# Designing a minibinder against DNA primase

An isoleucine on an accessible strand marked this site on DNA primase from Carboxylicivirga, offering a binder both backbone hydrogen bonds and a hydrophobic side chain. All structures and binding outcomes described here came from computational prediction rather than measurement.

Target, possibly a single domain: MDVKRVIEQINDEVYEVVSNFVTLKKAGINYKACCPFHNEKTASFSVNPAKGIFKCFGCDKGGNAIEFIKEHENVEFKEAVEIGAKLLNLNFEWKKSTNWDEAKFKHEESLKIACSIIEKFFLEQVNHKDAQQYIKERNMAIPENGSFNIGYAPTDNALLSHARGKGLKTEILEEIGVLKSNDKGVYDFFRNRLIFPVSNSRGQTIAFAGRDLNENPKVKYLNTPESSIYIKGNELYALNVARFAIKNNDRAYIVEGYSDVLRMHDIDVVNTVAT

Starting binder: SIEEKVKRVLPELKEFAKSIGVKNVRYRGNIIYIDYSKFEQIEKIIKFLAKRFGKFIVDHKNGKLEARIL

A model of the two together, with the target as the first chain:
């Protein structure tokens, strides 16, 4: 099995991994325990399976399943992957002649960091009157459990201006596909659109979809193109937040629209994803 | 019809299932039946079906998956 894929599968199972070391008790959508990393009497250690993370609010340690193994077993990344693979009965080998491309790995991480920054910008715009009016008119029920993020892309190259103000390289944003260029310069790809961040199975934002707010749009939805971190058809909207519920409730609902997913999650049918 | 679309997709699904270690794929009408061994296989099957069908319900229990195409 490929190493990248093994790493992804370990991190997709943060609850299963952590539960091999710590007795966890359900607390809503999370699981809690006394922290294994510091002494305390109050349960401040939390595991969120939907986001694929753990967090101790007492000592601030947190991360994915592999990071948990690294910290708990006091081992390095490679050994943590081996431990996680063994716990989940995953067979793989570190290829002897594998050209582990550190530059490619670091580049992909920088793309994910940029996506996180872009997402934050879009989320900060959602209070715009046009976005709020659209949300209200469509009766969109955004779940309050903290799992979903909806943003807005304004007009007038607002993302480009924000990126320049932050010192972000526009080439990275062009690679992600949120900025475009032509003979006249660089401009925003999404304009006057409600933004749906697309996450991988680990909850990391890797792409964006934008719904036009006009009644009769020429193009209803735009999606960022494929990149080294985003392959279309490999991702279902909301899978990162639905995965644990699908596993434990013996059922998955597959629907066609982003709004339908939000509505289903709002009525606690959290085992729902969109195509 | 939905049954015709299921019939059309099934050969491709059987090849895909084989590639991920799943050997038993059957159907009746609009329902696809698959025997699986790992939750990872369920997600791969859901992603495969989602590329071809717009709405469906998957039930999975005790190594048996049923996908009802809508």
């Amino acid at each position: 099995m490929d190493v990248k894929r093994v790493i992804e599968q370990i991190n997709d199972e943060v609850y299963e991994v952590v539960s091999n070391f710590v007795t966890l008790k359900k607390a809503g959508i999370n699981y809690k325990a006394c922290c294994p990393f510091h002494n305390e009497k109050t349960a401040s250690f939390s595991v969120n399976p939907a986001k694929g993370i753990f967090k101790c609010f007492g000592c601030d340690k947190g991360g994915n399943a592999i990071e948990f193994i690294k910290e708990h077993e006091n081992v390095e990344f490679k050994e943590a992957v081996e431990i996680g693979a063994k716990l989940l009965n995953l067979n793989f080998e570190w290829k002897k002649s594998t050209n582990w491309d550190e530059a490619k790995f670091k580049h992909e991480e920088s793309l994910k960091i940029a996506c996180s920054i872009i997402e934050k910008f879009f989320l900060e715009q959602v209070n715009h009157k046009d976005a709020q009016q659209y949300i209200k008119e469509r009766n969109m029920a955004i779940p309050e459990n903290g799992s979903f993020n909806i943003g807005y892309a304004p007009t007038d190259n607002a993302l480009l201006s924000h990126a320049r103000g932050k010192g972000l390289k526009t080439e990275i944003l062009e690679e992600i596909g949120v900025l475009k260029s032509n003979d006249k310069g660089v401009y925003d790809f999404f304009r006057n659109r409600l933004i749906f961040p697309v996450s991988n199975s680990r909850g990391q934002t890797i792409a964006f979809a934008g719904r036009d707010l006009n009644e009769n749009p020429k193009v209803k939805y735009l999606n960022t193109p494929e990149s080294s971190i985003y392959i279309k058809g490999n991702e279902l909207y909301a899978l990162n937040v639905a995965r644990f519920a699908i596993k434990n409730n013996d059922r998955a609902y597959i629907v066609e629209g982003y709004s339908d997913v939000l509505r289903m999650h709002d009525i606690d049918v959290v085992n729902t994803v969109a195509t | 019809s939905i049954e015709e679309k299921v019939k059309r997709v099934l050969p491709e699904l059987k090849e895909f299932a084989k590639s991920i270690g799943v050997k038993n794929v059957r159907y009746r009408g609009n329902i696809i039946y698959i025997d699986y061994s790992k939750f990872e296989q369920i997600e791969k099957i859901i992603k495969f079906l989602a590329k071809r069908f717009g709405k469906f319900i998957v039930d999975h229990k005790n190594g048996k998956l049923e996908a009802r195409i809508l």

The 70-residue binder paired its third strand with the target strand carrying that isoleucine, Ile254, and laid its second helix alongside. Below, residues numbered above 70 always belong to the target, and the rest to the binder unless stated otherwise.

## 1. F39H + K47R + A50E

Phe39 rested against target Ile246 and Lys247. Lys47 touched Leu236 and hydrogen-bonded to the Asn234 backbone, while Ala50 grazed Leu236 and Thr275. Against the target, this variant was predicted to perform far worse than the starting design, which remained the current lead. No reliable complex emerged. A charge at position 50, beside hydrophobic Leu236, may have been costly, but no edit was isolated.

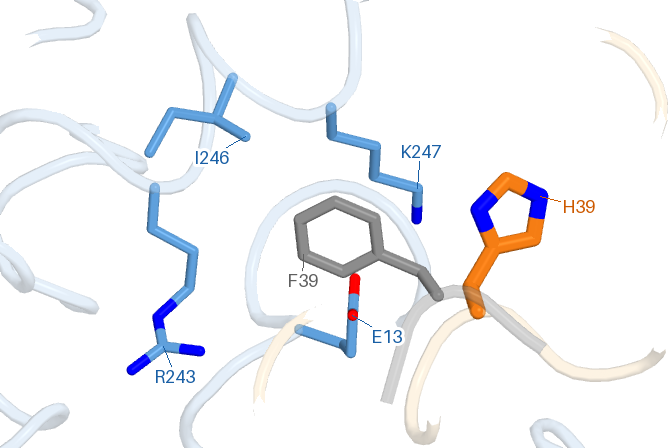
F39H, overlaid on the earlier design's pose, with the old side chain gray, the new one orange, and target Glu13, Arg243, Ile246 and Lys247 blue. Here and below, any dashes link polar atoms that lie close in one sampled model; some don't hold up in repeat predictions, and the text doesn't count them.

## 2. K38E + F53Y

Lys38, in a loop, had no lasting target contact, and helical Phe53 only brushed Thr275. The computed result was a loss of binding relative to the current lead. The binder's placement became uncertain, which such sparse contacts did not explain.

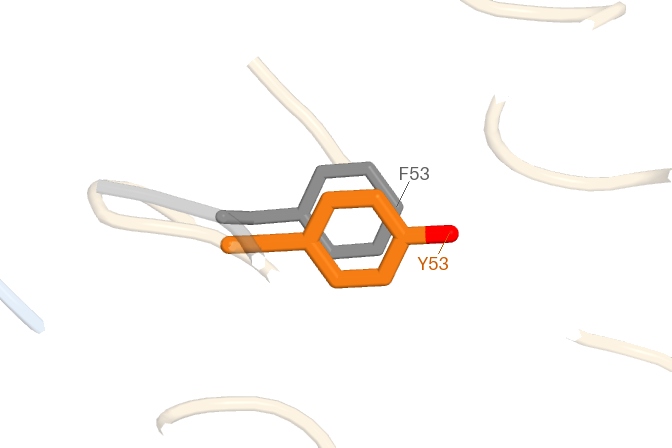
F53Y, with no target residue near enough to be drawn.

## 3. K38N + E40I + K55R

Lys38 had no steady partner, Glu40 formed a salt bridge with target Arg5 and a hydrogen bond with target Gln9, and Lys55 leaned on Glu256. These edits were predicted to be neutral for binding and were not kept. Arg55 still touched Glu256, while neither Asn38 nor Ile40 engaged the target, suggesting that the polar contacts of Glu40 were dispensable.

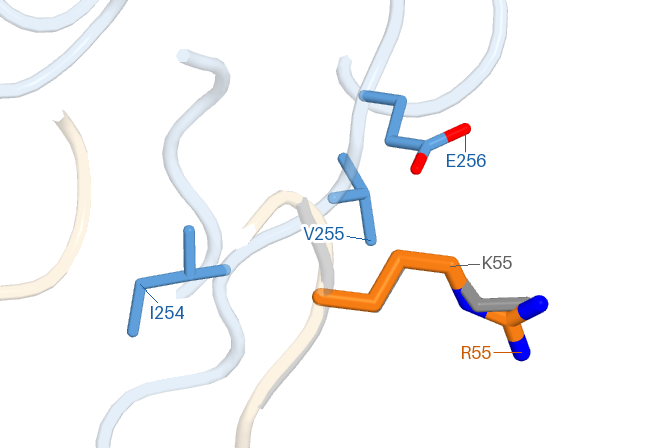
K55R beside target Ile254, Val255 and Glu256.

## 4. F56A

Phe56, on the pairing strand, met target Ile254 through both packing and backbone hydrogen bonding. The prediction for F56A was improved binding, and the variant became the current lead. Ala56 kept both interactions, and new packing appeared between Ile46 and Ala252, Ala50 and Ile254, and His60 and Ile246. Removing the ring probably let the helix and strand settle closer to the target.

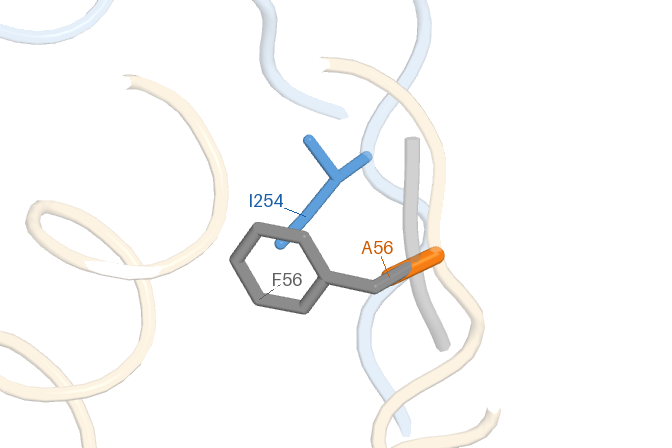
F56A beside target Ile254.

## 5. A56E + I57L

Ala56 paired with target Ile254, and Ile57 lay across Arg251 and Tyr253. When these edits were modeled, the complex was greatly destabilized, and the current lead stood. The binder found no convincing position. A carboxylate against Ile254 was a plausible cause, since burying charge costs hydration, although Leu57 may have contributed.

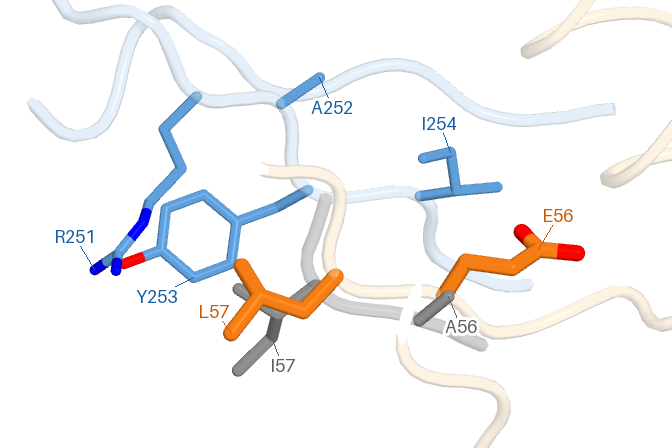
A56E + I57L with target Arg251, Ala252, Tyr253 and Ile254.

## 6. K51H + L70Y

In the current lead, helical Lys51 only skimmed target Thr275, and terminal Leu70 had no steady contact. With these edits, predicted engagement was greatly enhanced, and both were carried forward. His51 hydrogen-bonded to the backbone of Lys232 and Glu235 and nestled against Gly233 and Thr275, while Ala50 gained packing with Leu236. Tyr70 remained unengaged, so the gain probably came from the histidine ring anchoring this end of the helix.

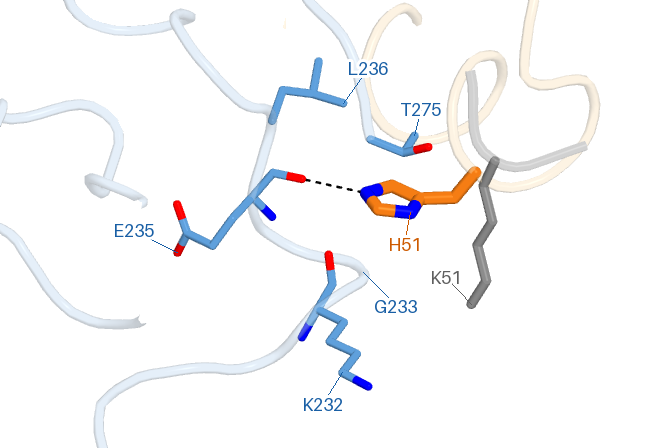
K51H among target Lys232, Gly233, Glu235, Leu236 and Thr275.

## 7. F39Y + K55H + H60E

Phe39 and His60 both touched target Ile246 and Lys247, and Lys55 touched Glu256. His60 also hydrogen-bonded to the backbones of Ile246 and Asp250. The variant was predicted to perform far worse than the current lead.

Glu60 kept the backbone pairing but lost the Ile246 bond and brought negative charge beside Asp250, a likely source of repulsion. Tyr39 exchanged Ile246 packing for a hydrogen bond to the Lys247 backbone. His55 stayed on Glu256, which gained a backbone bond with Gly54.

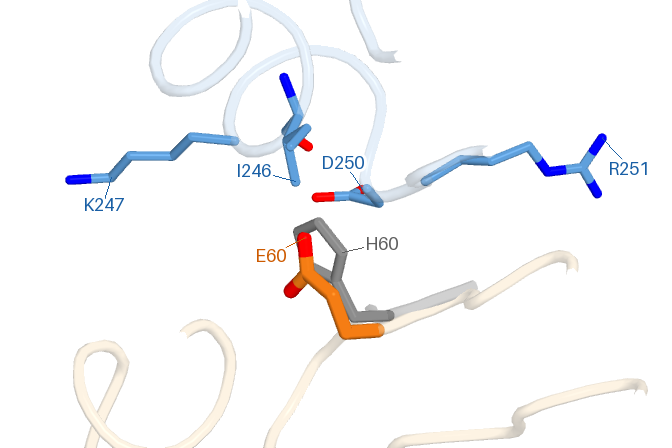
H60E near target Ile246, Lys247, Asp250 and Arg251.

## 8. K55H

Lys55, in the loop before the pairing strand, lay against target Glu256. For this edit alone, the computed result was a loss of binding relative to the current lead. His55 touched both Val255 and Glu256, but a mostly neutral ring probably complemented the glutamate less well than lysine had. The larger loss in trial 7 thus seemed to involve its other edits too.

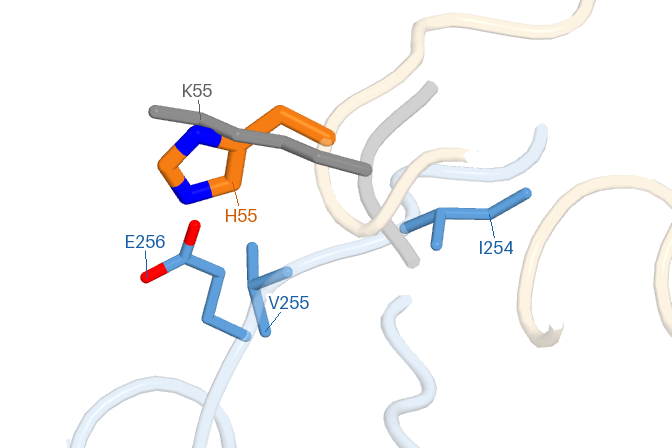
K55H beside target Ile254, Val255 and Glu256.

## 9. F39W + H51W

Phe39 covered target Ile246 and Lys247, while His51 bonded to the backbone of Lys232 and Glu235. The pair was predicted to be neutral for binding and was not adopted. The tryptophans preserved these contacts, Trp51 added packing with Lys232, and Glu43 shifted its packing from Arg243 to Leu239. Like histidine, tryptophan has a ring NH, which may explain its acceptance at position 51.

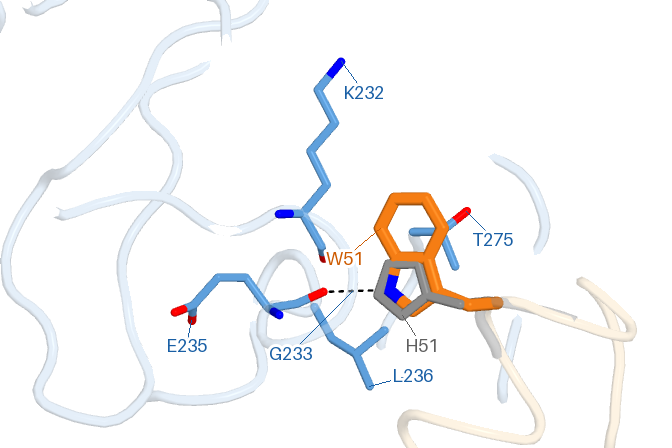
H51W among target Lys232, Gly233, Glu235, Leu236 and Thr275.

## 10. L49Y + G54N + D59L

Leu49 lightly touched target Ile254, Gly54 grazed Ile254 through Glu256, and Asp59 formed a salt bridge with Arg251. The prediction was much poorer binding, leaving the current lead in place. No dependable arrangement was found. Leucine could not replace the salt bridge, though crowding at positions 49 and 54 was also possible.

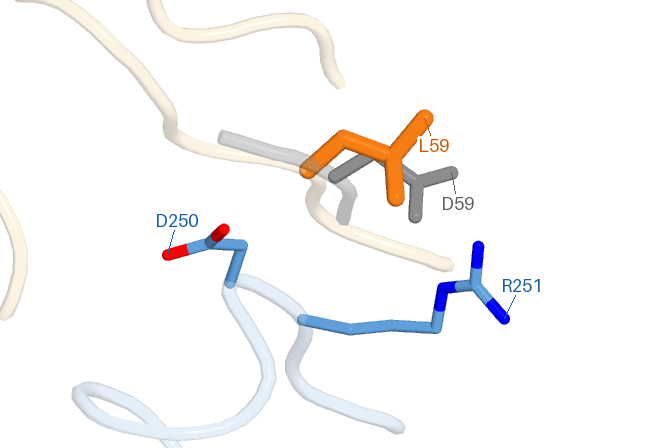
D59L near target Asp250 and Arg251.

## 11. E43K + K47R + A56V

Glu43 formed a salt bridge with target Arg243, Lys47 contacted Asn234 and Leu236, and Ala56 sat against Ile254. When these edits were modeled, the complex was strongly destabilized, and none was kept. Its geometry was too uncertain to assign contacts. Lys43 may have repelled Arg243, but the other edits could have shared responsibility.

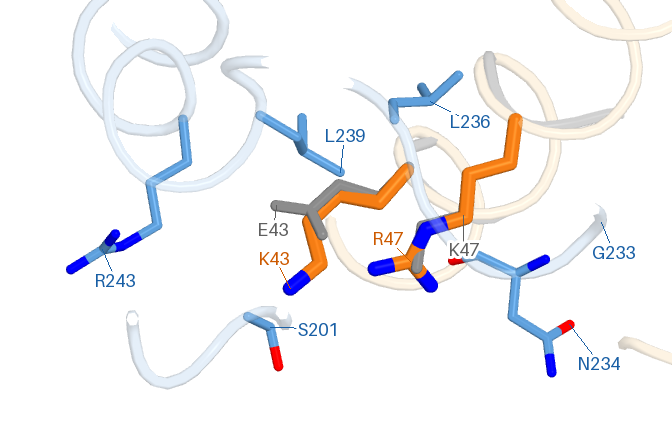
E43K + K47R with target Ser201, Gly233, Asn234, Leu236, Leu239 and Arg243.

## 12. A56K + D59P

On the pairing strand, Ala56 met target Ile254 and Asp59 met Arg251. With these edits, predicted engagement was severely impaired, and the current lead stood. No clear binding mode remained. Proline lacks a backbone NH and may have distorted the strand, while lysine probably suited Ile254 poorly.

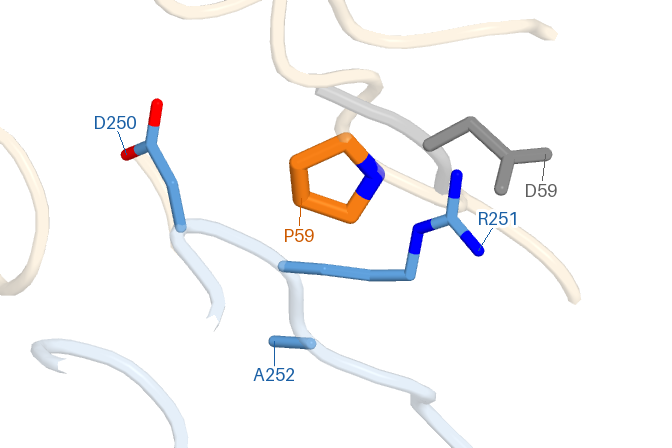
D59P near target Asp250, Arg251 and Ala252.

## 13. H51S + A56I + K64L

His51 held the target backbone at Lys232 and Glu235, Ala56 touched Ile254, and Lys64, on the fourth strand, had no persistent contact. The variant was predicted to perform far worse than the current lead and could not be placed reliably. Serine may have been too short to replace histidine, and isoleucine too bulky to sit as closely as alanine.

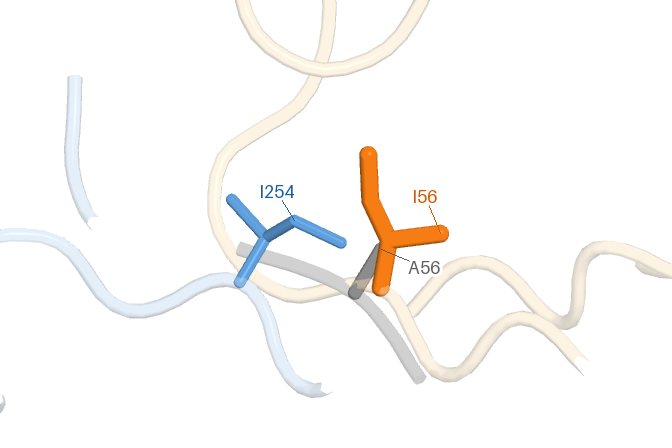
A56I beside target Ile254.

## 14. F39E + K47I + Y70L

Phe39 lay on target Ile246 and Lys247, Lys47 bonded to the Asn234 backbone and touched Leu236, and Tyr70 was unengaged. The computed result was a gain in binding, making this variant the current lead.

Glu39 formed a salt bridge with Lys247. Ile47 gave up the hydrogen bond but packed against Asn234, Leu236 and Leu239, while the restored Leu70 stayed unengaged. Glu43 moved its packing from Arg243 to Leu239, and His60 lost touch with Lys247. The new charge pair, a better hydrophobic match at position 47, or both could explain the gain.

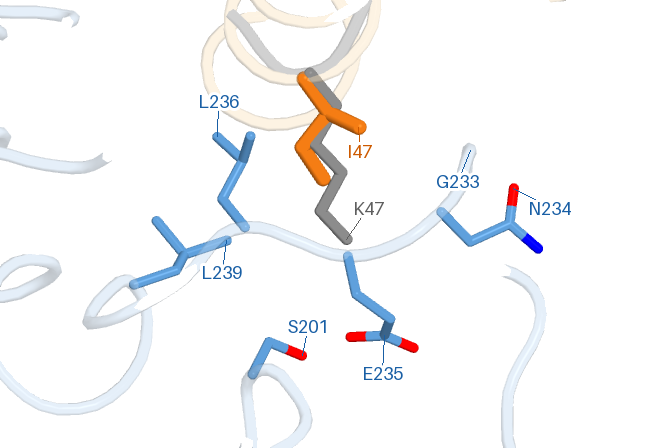
K47I among target Ser201, Gly233, Asn234, Glu235, Leu236 and Leu239.

## 15. E43D + G54S

Glu43 touched target Leu239 while pairing with Arg243, and Gly54 skirted Ile254 through Glu256. These edits were predicted to be detrimental to binding and were dropped. Asp43 kept the salt bridge but lost Leu239, while Ser54 gained a backbone bond with Glu256. The shorter acid may have sacrificed useful packing, or serine may have strained the loop.

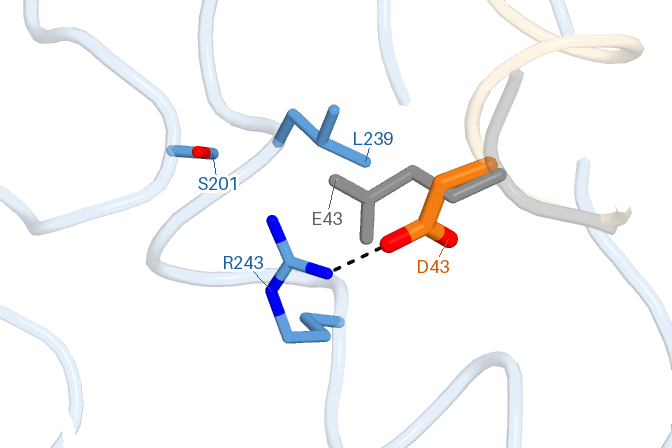
E43D near target Ser201, Leu239 and Arg243.

## 16. I57V

Ile57 rested on target Arg251 and Tyr253. Predicted binding was essentially unaffected, so the current lead kept isoleucine. Val57 retained both contacts, suggesting that a smaller branched side chain, also well suited to strands, was sufficient.

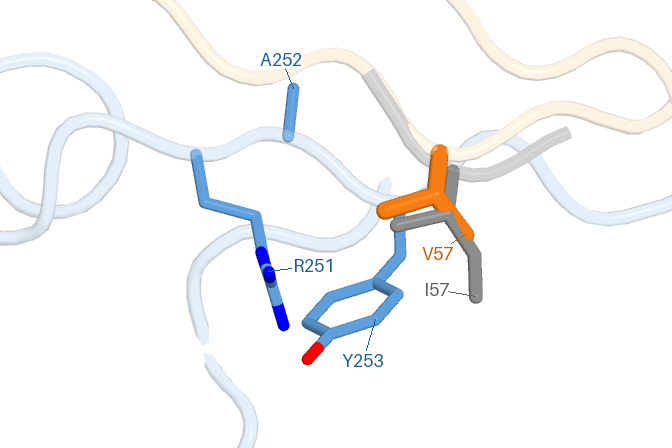
I57V with target Arg251, Ala252 and Tyr253.

## 17. E39W + A56F + I57R

Glu39 paired with target Lys247, Ala56 met Ile254, and Ile57 covered Arg251 and Tyr253. When these edits were modeled, the complex was greatly destabilized relative to the current lead.

Trp39 traded the salt bridge for packing against Ile246 and Lys247, and His60 regained Lys247. Arg57 kept its neighbors but placed positive charge near Arg251. Phe56 still met Ile254, yet Ile46 lost Ala252 and Ala50 lost Ile254, reversing gains from trial 4. Bulk and repulsion probably both contributed.

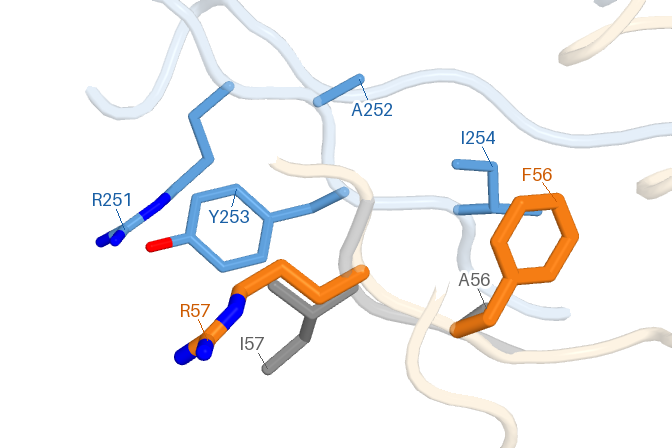
A56F + I57R with target Arg251, Ala252, Tyr253 and Ile254.

## What this target wants from a binder

The best design came from trial 14. It carried F39E + K47I + K51H + F56A and was predicted to bind far better than the start, with a confidently modeled interface.

Final binder: SIEEKVKRVLPELKEFAKSIGVKNVRYRGNIIYIDYSKEEQIEKIIIFLAHRFGKAIVDHKNGKLEARIL

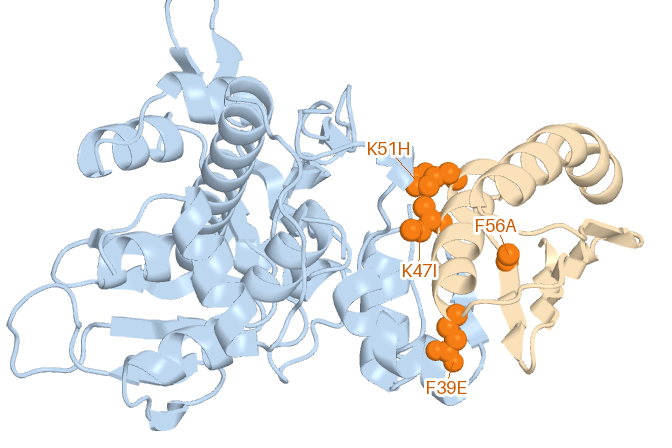
The final complex, with the target pale blue, the binder pale orange and side chains that differ from the start as orange spheres.

The predictions favored a strand whose positions 56, 58 and 60 paired with the backbone of target Ile254, Ala252 and Asp250. Alanine at 56 had the clearest support, apparently letting Ile46 and Ala50 pack closely. Isoleucine or valine suited 57, and lysine at 55 did better than histidine beside Glu256.

On the less certain evidence of combined edits, they favored a hydrogen-bonding ring at 51, a hydrophobic side chain at 47, and histidine at 60. Acids at 39, 43 and 59 complemented target Lys247, Arg243 and Arg251, although 39 also accepted aromatic rings.

They argued against bulk or charge at 56, proline in the pairing strand, and like charges across the interface: a base at 43 or 57 facing the target's arginines, or an acid at 60 facing Asp250.